Researcher: The target is a DUF1893 domain-containing protein from a Thermoprotei archaeon, possibly just one domain of it.

Target sequence: MLKEDLKLAKRILNERKLSLVIVKNGTVLYESSASGIVDLVKAVISLKHKMWESSVADKVVGKAAALLLAYSKVKGVFAEVLSESGLRVLAENNIEFEFKKLVPVILDREKRTVCPFERLTLRVQSPEEAYRILRSLV

The starting nanobody, numbered sequentially rather than by an antibody scheme: QVQLVESGGGLVQAEGSLRLSCLVSGDVSNLNNMGWYRQAPGKQREFVARIYPQDVTEYADSVRGRFTISKDNSKKTLYLQMGSLQPEDTAVYYCRLALGRTYWGQGTQVTVSS

Predicted structure:
Amino acid sequence: MLKEDLKLAKRILNERKLSLVIVKNGTVLYESSASGIVDLVKAVISLKHKMWESSVADKVVGKAAALLLAYSKVKGVFAEVLSESGLRVLAENNIEFEFKKLVPVILDREKRTVCPFERLTLRVQSPEEAYRILRSLV
Amino acid sequence: QVQLVESGGGLVQAEGSLRLSCLVSGDVSNLNNMGWYRQAPGKQREFVARIYPQDVTEYADSVRGRFTISKDNSKKTLYLQMGSLQPEDTAVYYCRLALGRTYWGQGTQVTVSS
């Protein structure tokens, strides 16, 4: 059930102070404490079709992350911080989602400018195009 | 089989109010990713208001502050409360649901006279 896998992913994210947890059928497929989108890109590359119908808990989901999650055909997403553009991507791709905090944009670590990966995908609308761009950086 | 049926349209004088309803039938557990669109004669269908999970809402600039989108999951109904209506709000209003694919209702006519 989607809700059970997502509950498990959310719990692990919080208890282990991680930034990314991917669960499918009660099994943890991936977890990472690294900040930023690079580990999500690596997870997508290594897991491929295993991500289909999975549930993902992620500390920060902006447009770039949401496009990768849509590319990976995940079933459900929990975001501690979700950007407005990330929300639109998840909704348009029929991904069920929950969030703790909605923000207009994802800022860099020092909160002064828009996150570099968000800028790279600013005008990208296709999940496939986002994957091609983002995978080239890892 | 999912169906959307709009109601509540009609003729109203400028500055008046109307409340549109969209009844959702079929196997739909909640009313996320729904919205209202409108189409005036000779124009393309345009976005009016949208509702997302956790009741996040979005409005076209032309209706912000005058229209309010809401839902009642127990009644499977999406609403559009329209206030301060103007002649340029005259259009057929459509309900939309995104659930695997896009579903549209038949539309309900709203006519605002001066």

What is the site like?

Modeller: It spans a target helix carrying Leu87, Arg88 and Ala91, a loop at Asn94, and strand residues from Glu96 to Leu102. Every structure and outcome here is computed, not measured.

Researcher: The starting design has no reliable placement, so its contacts are unknown. Would Ser29Tyr in CDR1 with Leu99Tyr in CDR3 tighten or loosen its predicted grip?

Modeller: Tighten it, and this mutant becomes the working design. The binder's Tyr99 grazes the target's Asn94, while Tyr29 finds no lasting partner. Such sparse contacts don't explain the gain, and neither change can be credited alone.

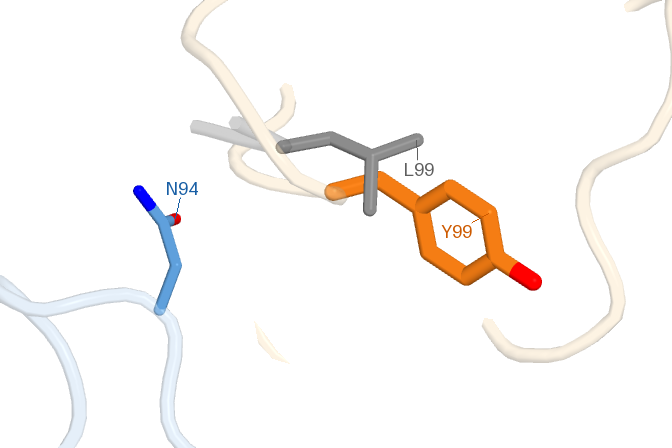
Leu99Tyr by the target's Asn94, with the old side chain gray, the new one orange and target residues blue. In every panel, a dashed line is a polar contact in that particular model; the text counts only contacts that most of the models share.

Researcher: The binder's Pro53, in CDR2, rests against the target's Phe97. How would you classify Pro53Tyr together with Tyr99His, which replaces the ring grazing Asn94?

Modeller: Strongly detrimental to predicted affinity. The binder loses its defined placement. Tyrosine may be too bulky for proline's spot, but the histidine could also be responsible.

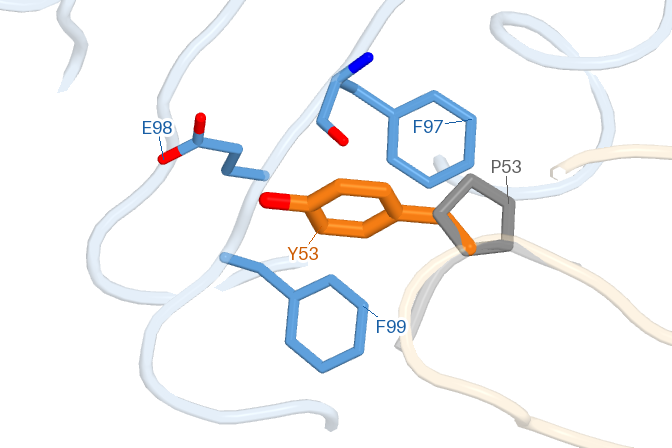
Pro53Tyr overlaid on the earlier pose, with target residues Phe97, Glu98 and Phe99.

Researcher: Suppose Pro53Tyr comes instead with Arg96Asn, at a CDR3 residue lacking a consistent target contact. Would you expect a looser hold?

Modeller: Yes, a much looser one, again without a dependable pose. Both pairs remove the proline from the target's Phe97, which casts suspicion on Pro53Tyr without isolating it.

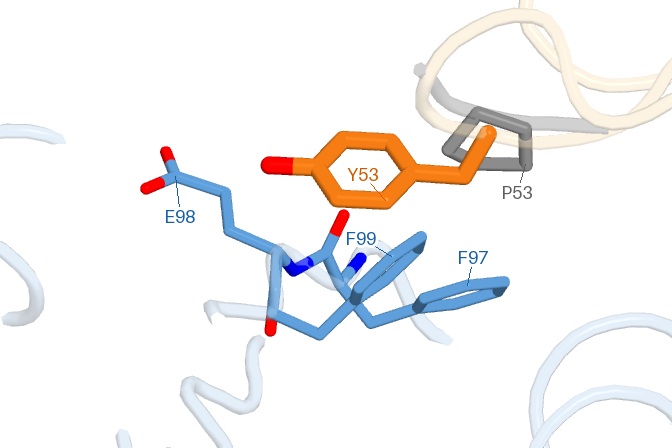
Pro53Tyr from this pair, superimposed on the earlier pose beside the target's Phe97, Glu98 and Phe99.

Researcher: The binder's Asn33, in CDR1, hydrogen-bonds to the backbone of the target's Ala91. Tighter or looser after Asn33Ser?

Modeller: Far looser, the prediction says, with no settled position on the target. Serine can hydrogen-bond too, but it is shorter and probably cannot reach that backbone.

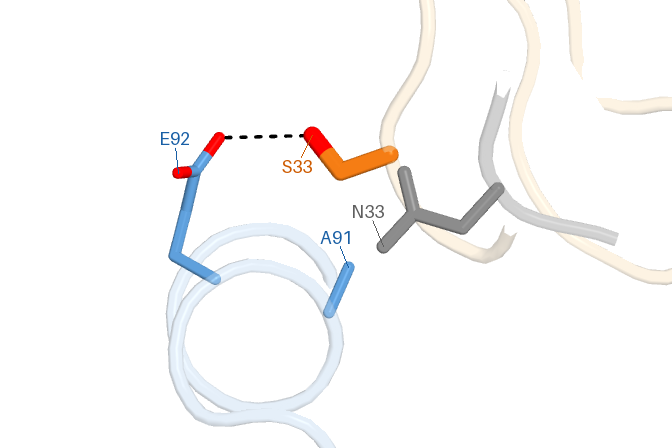
Asn33Ser near the target's Ala91 and Glu92.

Researcher: Take that same asparagine, bonded to Ala91, and the binder's Gly100, which brushes the target's Asn94. What does Asn33Leu with Gly100Ser do to the strength of the complex?

Modeller: It is predicted to weaken it greatly, leaving the placement uncertain. Leucine is about asparagine's size, but its side chain cannot hydrogen-bond. That fits a need for the amide, though losing glycine's flexibility may contribute.

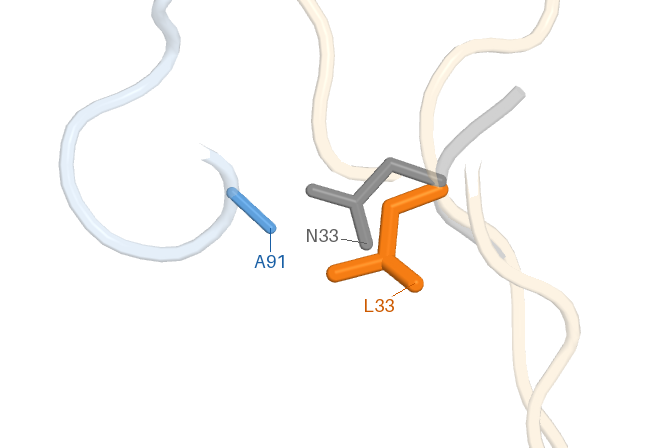
Asn33Leu laid onto the earlier pose next to the target's Ala91.

Researcher: The binder's Asn30 skims the target's Glu96, and its Glu58 forms a salt bridge with the target's Arg88. Would Asn30Tyr plus Glu58Phe tighten or loosen the grip?

Modeller: Loosen it badly, by prediction, and no clear pose remains. Phenylalanine cannot pair with arginine's charge as glutamate does, a plausible cause, but the tyrosine's share is unknown.

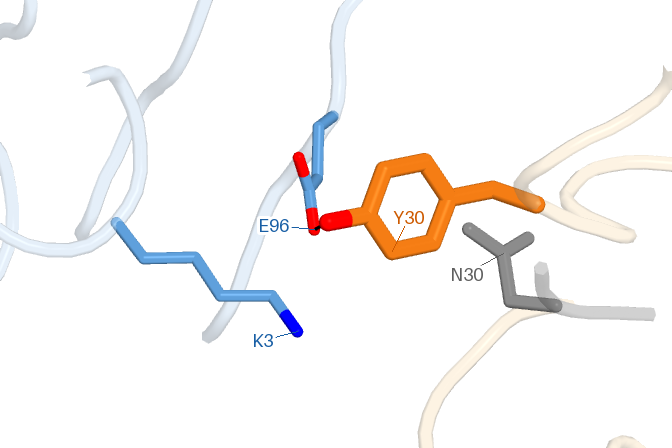
Asn30Tyr with the target's Lys3 and Glu96.

Researcher: In CDR3, Arg96 still has no regular partner and Tyr99 only grazes the target's Asn94. Is Arg96Tyr with Tyr99Val enhancing, neutral or detrimental?

Modeller: Very detrimental in the model, which can no longer place the binder reliably. The thin contacts don't account for that. These residues might influence the loop's shape.

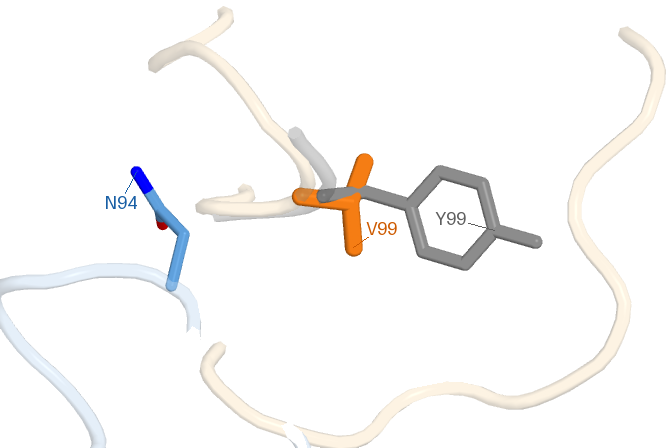
Tyr99Val beside the target's Asn94.

Researcher: The binder's Val56, in CDR2, nestles against the target's Leu87, Phe99 and Leu102. Would you expect Val56Ala to loosen the hold?

Modeller: Yes, the expected hold is far weaker, with no well-defined pose. Alanine lacks valine's two methyl branches and likely leaves a gap against this hydrophobic patch.

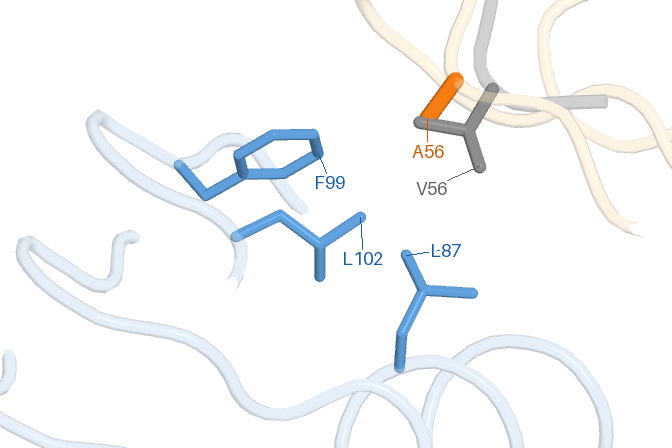
Val56Ala facing the target's Leu87, Phe99 and Leu102.

Researcher: Consider Val56Thr at that patch, along with Ala98Gly, where the binder's alanine lightly meets the target's Asn94. Tighter or looser?

Modeller: Tighter, as predicted, and both changes enter the working design. Thr56 lies against the target's Leu102, and Gly98 still brushes Asn94. Elsewhere, the binder's Tyr52 gains contact with the target's Phe97, Pro53 with Phe99, and Arg96 hydrogen-bonds to Asn94. Threonine keeps the branched shape that alanine lacks, and glycine may let CDR3 settle, but their contributions can't be separated.

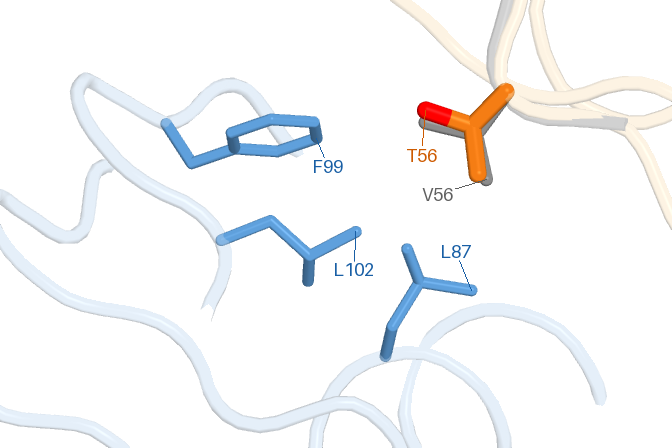
Val56Thr with the target's Leu87, Phe99 and Leu102.

Researcher: The binder's Tyr29 still has no lasting target contact. What does reverting it, Tyr29Ser, do to the complex?

Modeller: Strengthens it in the prediction, so serine returns to the working design. It has no stable partner either, and some contacts disappear: the binder's Pro53 with the target's Phe99, Tyr99 with Glu96, and a hydrogen bond between the backbones of Gly100 and the target's Asn94. The contacts leave this gain unexplained.

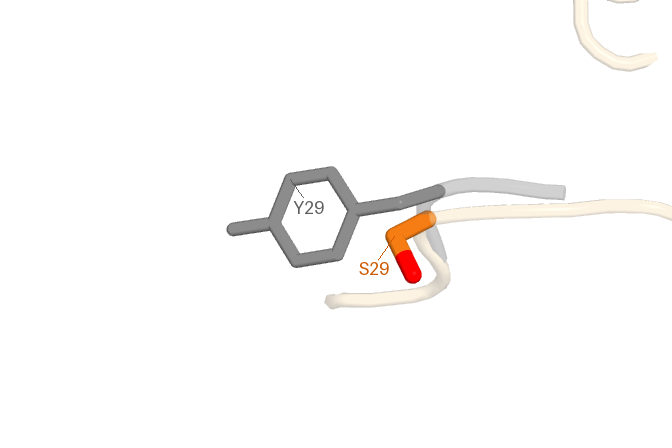
Tyr29Ser, with no target residue close enough to draw.

Researcher: The binder's Arg96 now just skirts the target's Ala91, Glu92 and Asn94. Would Arg96Ser tighten or loosen the grip?

Modeller: Tighten the modelled grip, and the working design takes it on. Ser96 makes no persistent target contact. Perhaps a long, charged side chain with so little to hold is a burden. The earlier asparagine and tyrosine here came with other changes, so they don't test that idea.

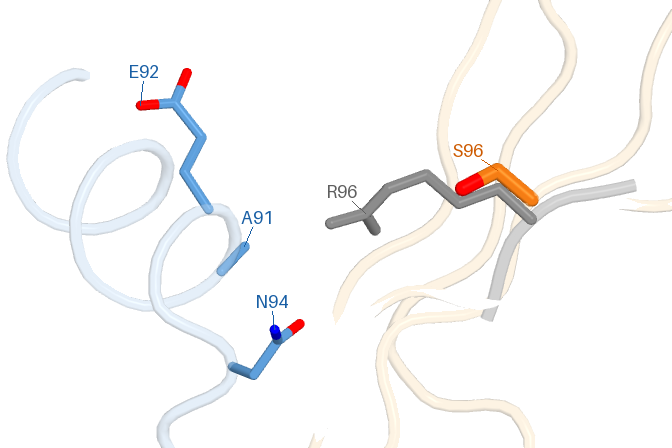
Arg96Ser near the target's Ala91, Glu92 and Asn94.

Researcher: In CDR2, Tyr52 leans on the target's Leu87 and Ala91, while Gln54 lies against the target's Phe99 and hydrogen-bonds to its backbone. How would you classify Tyr52Phe with Gln54Glu?

Modeller: Severely detrimental to computed binding, and the pose becomes unreliable. Phenylalanine keeps the ring but drops the hydroxyl. Glutamate keeps the length but cannot donate a side-chain hydrogen bond, and brings negative charge near the target's Glu98. Either change could be the cause.

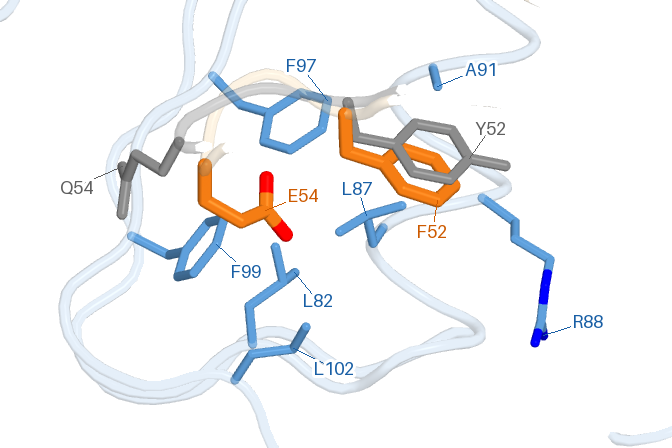
Tyr52Phe and Gln54Glu overlaid on the earlier pose, among target residues including Leu87, Ala91, Phe97 and Phe99.

Researcher: Would you expect Gln54Phe alone to loosen the hold, given glutamine's packing and hydrogen bond at the target's Phe99?

Modeller: Yes, sharply, and the model finds no convincing placement. A ring could in principle stack on Phe99, but it cannot supply the bond to the backbone, which seems to matter.

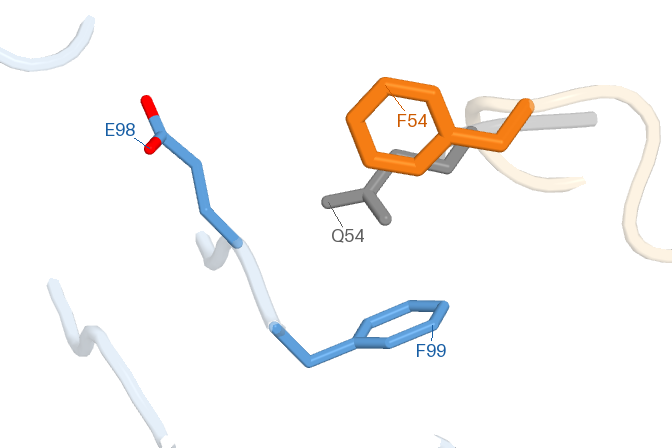
Gln54Phe superimposed on the earlier pose by the target's Glu98 and Phe99.

Researcher: Gln54Asn keeps an amide at that same backbone contact. Tighter or looser?

Modeller: Much looser in the prediction, with no stable placement. Asparagine is one carbon shorter. Taken with the other replacements, this suggests the position needs both the amide and glutamine's reach.

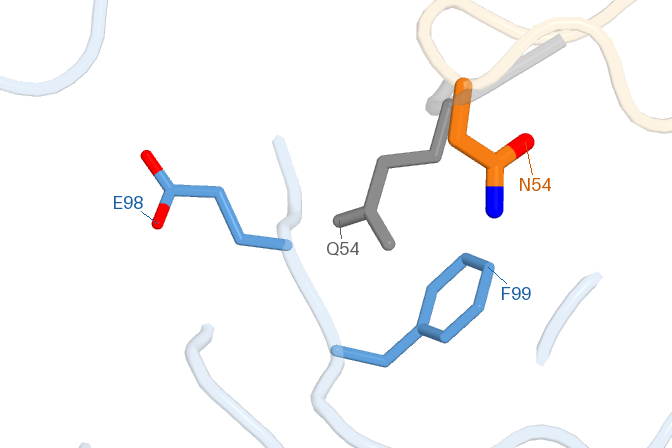
Gln54Asn laid onto the earlier pose by the target's Glu98 and Phe99.

Researcher: What does Glu58Phe do by itself, replacing the binder's salt bridge to the target's Arg88?

Modeller: It greatly weakens the predicted complex. A pose survives, with Phe58 against the target's Glu84, but that contact apparently cannot make up for the lost charge pair.

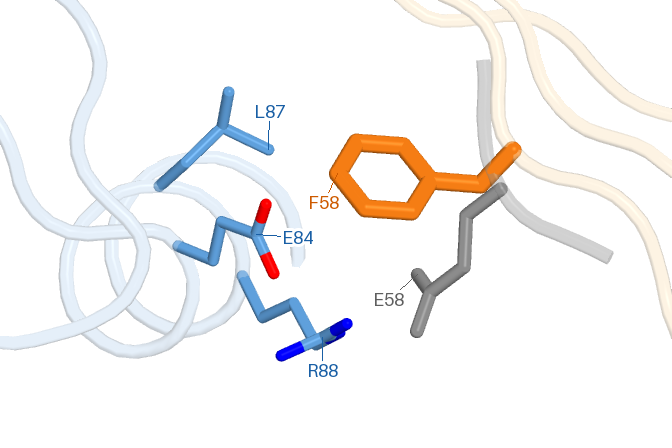
Glu58Phe with the target's Glu84, Leu87 and Arg88.

Researcher: The binder's Ser29 has no consistent contact. Would Ser29Phe tighten or loosen the grip?

Modeller: Loosen it considerably, in the model, and the binder's position becomes unclear. No lost contact at this residue explains it. A bulky ring might disturb CDR1.

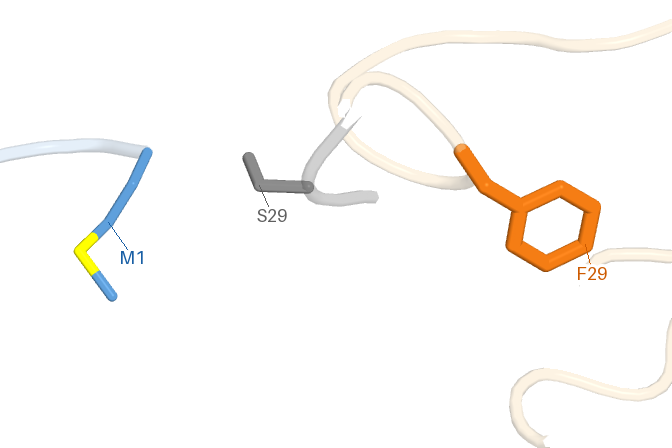
Ser29Phe overlaid on the earlier pose near the target's Met1.

Researcher: And Ser29Tyr, at that same unengaged serine in the present working design: enhancing, neutral or detrimental?

Modeller: Strongly detrimental, as computed. The pose shifts, and Tyr29 again finds no lasting partner. This agrees with the gain from restoring serine. Tyrosine does appear in the first improved mutant, but alongside Leu99Tyr and in a different background.

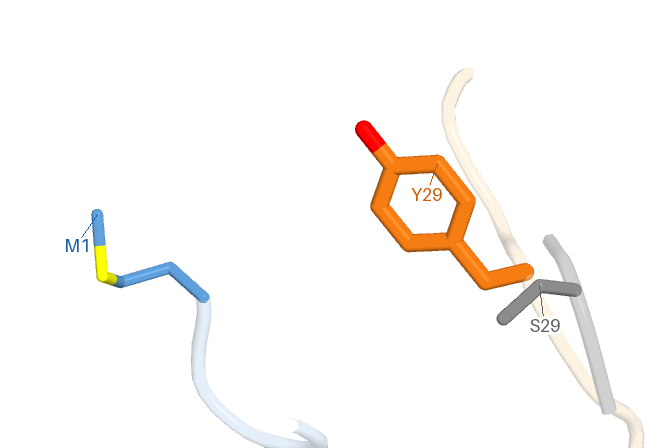
Ser29Tyr near the target's Met1.

Researcher: The binder's Pro53 still rests on the target's Phe97. Would you expect Pro53Arg to loosen the hold?

Modeller: Yes, a large loss is predicted. The binder shifts, Arg53 only brushes the target's Glu98, and the binder's Gln54 loses its hydrogen bond to the target's Phe99 backbone. Compact, rigid proline probably both fits against Phe97 and positions its neighbour, consistent with the losses in the Pro53Tyr pairs.

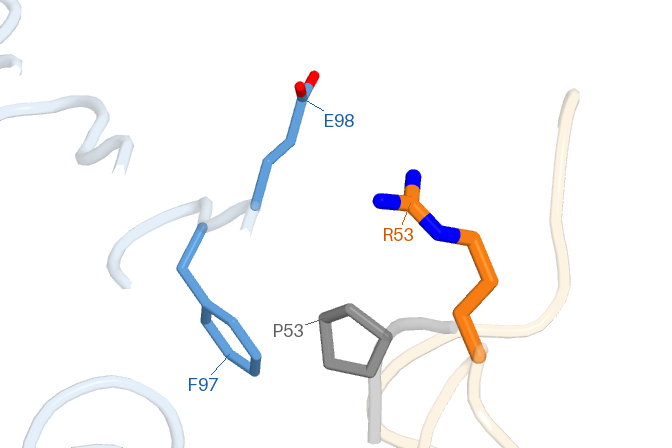
Pro53Arg beside the target's Phe97 and Glu98.

Researcher: Which design comes out best overall?

Modeller: The one carrying Val56Thr, Arg96Ser, Ala98Gly and Leu99Tyr. It is predicted to bind far better than the start, though confidence in its interface is only moderate.

Final sequence: QVQLVESGGGLVQAEGSLRLSCLVSGDVSNLNNMGWYRQAPGKQREFVARIYPQDTTEYADSVRGRFTISKDNSKKTLYLQMGSLQPEDTAVYYCSLGYGRTYWGQGTQVTVSS

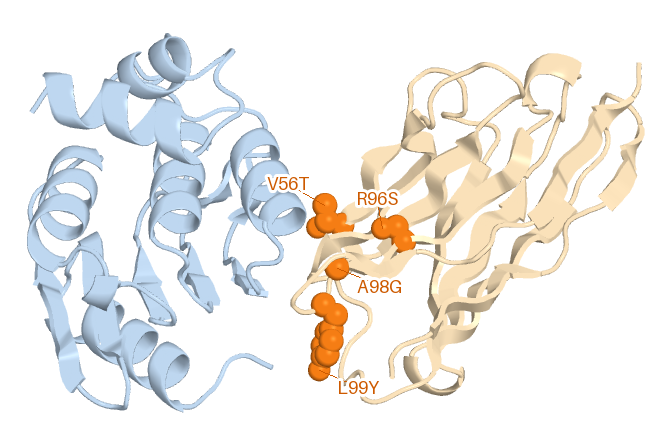
The whole final complex, with the target pale blue, the binder pale orange and side chains that differ from the start as orange spheres.

Researcher: So what does this target want from a binder?

Modeller: The predictions favor an interface carried mostly by CDR2. Tyr52 sets a ring against the target's Leu87 and Ala91, compact Pro53 meets Phe97, Gln54 reaches the Phe99 backbone with its amide, and acidic Glu58 pairs with Arg88. On either side, the binder's Asn33 hydrogen-bonds to the target's Ala91 backbone and Thr102 to Asn94, although Thr102 is never varied and Tyr52 never alone.

They also favor a branched side chain at binder position 56 and small serines at 29 and 96, with Gly98 and Tyr99 supported only as parts of pairs. They argue against shortening or removing the amides at 33 and 54, trimming 56 to alanine, losing the charge at 58, or adding bulk at 53 or an aromatic ring at 29.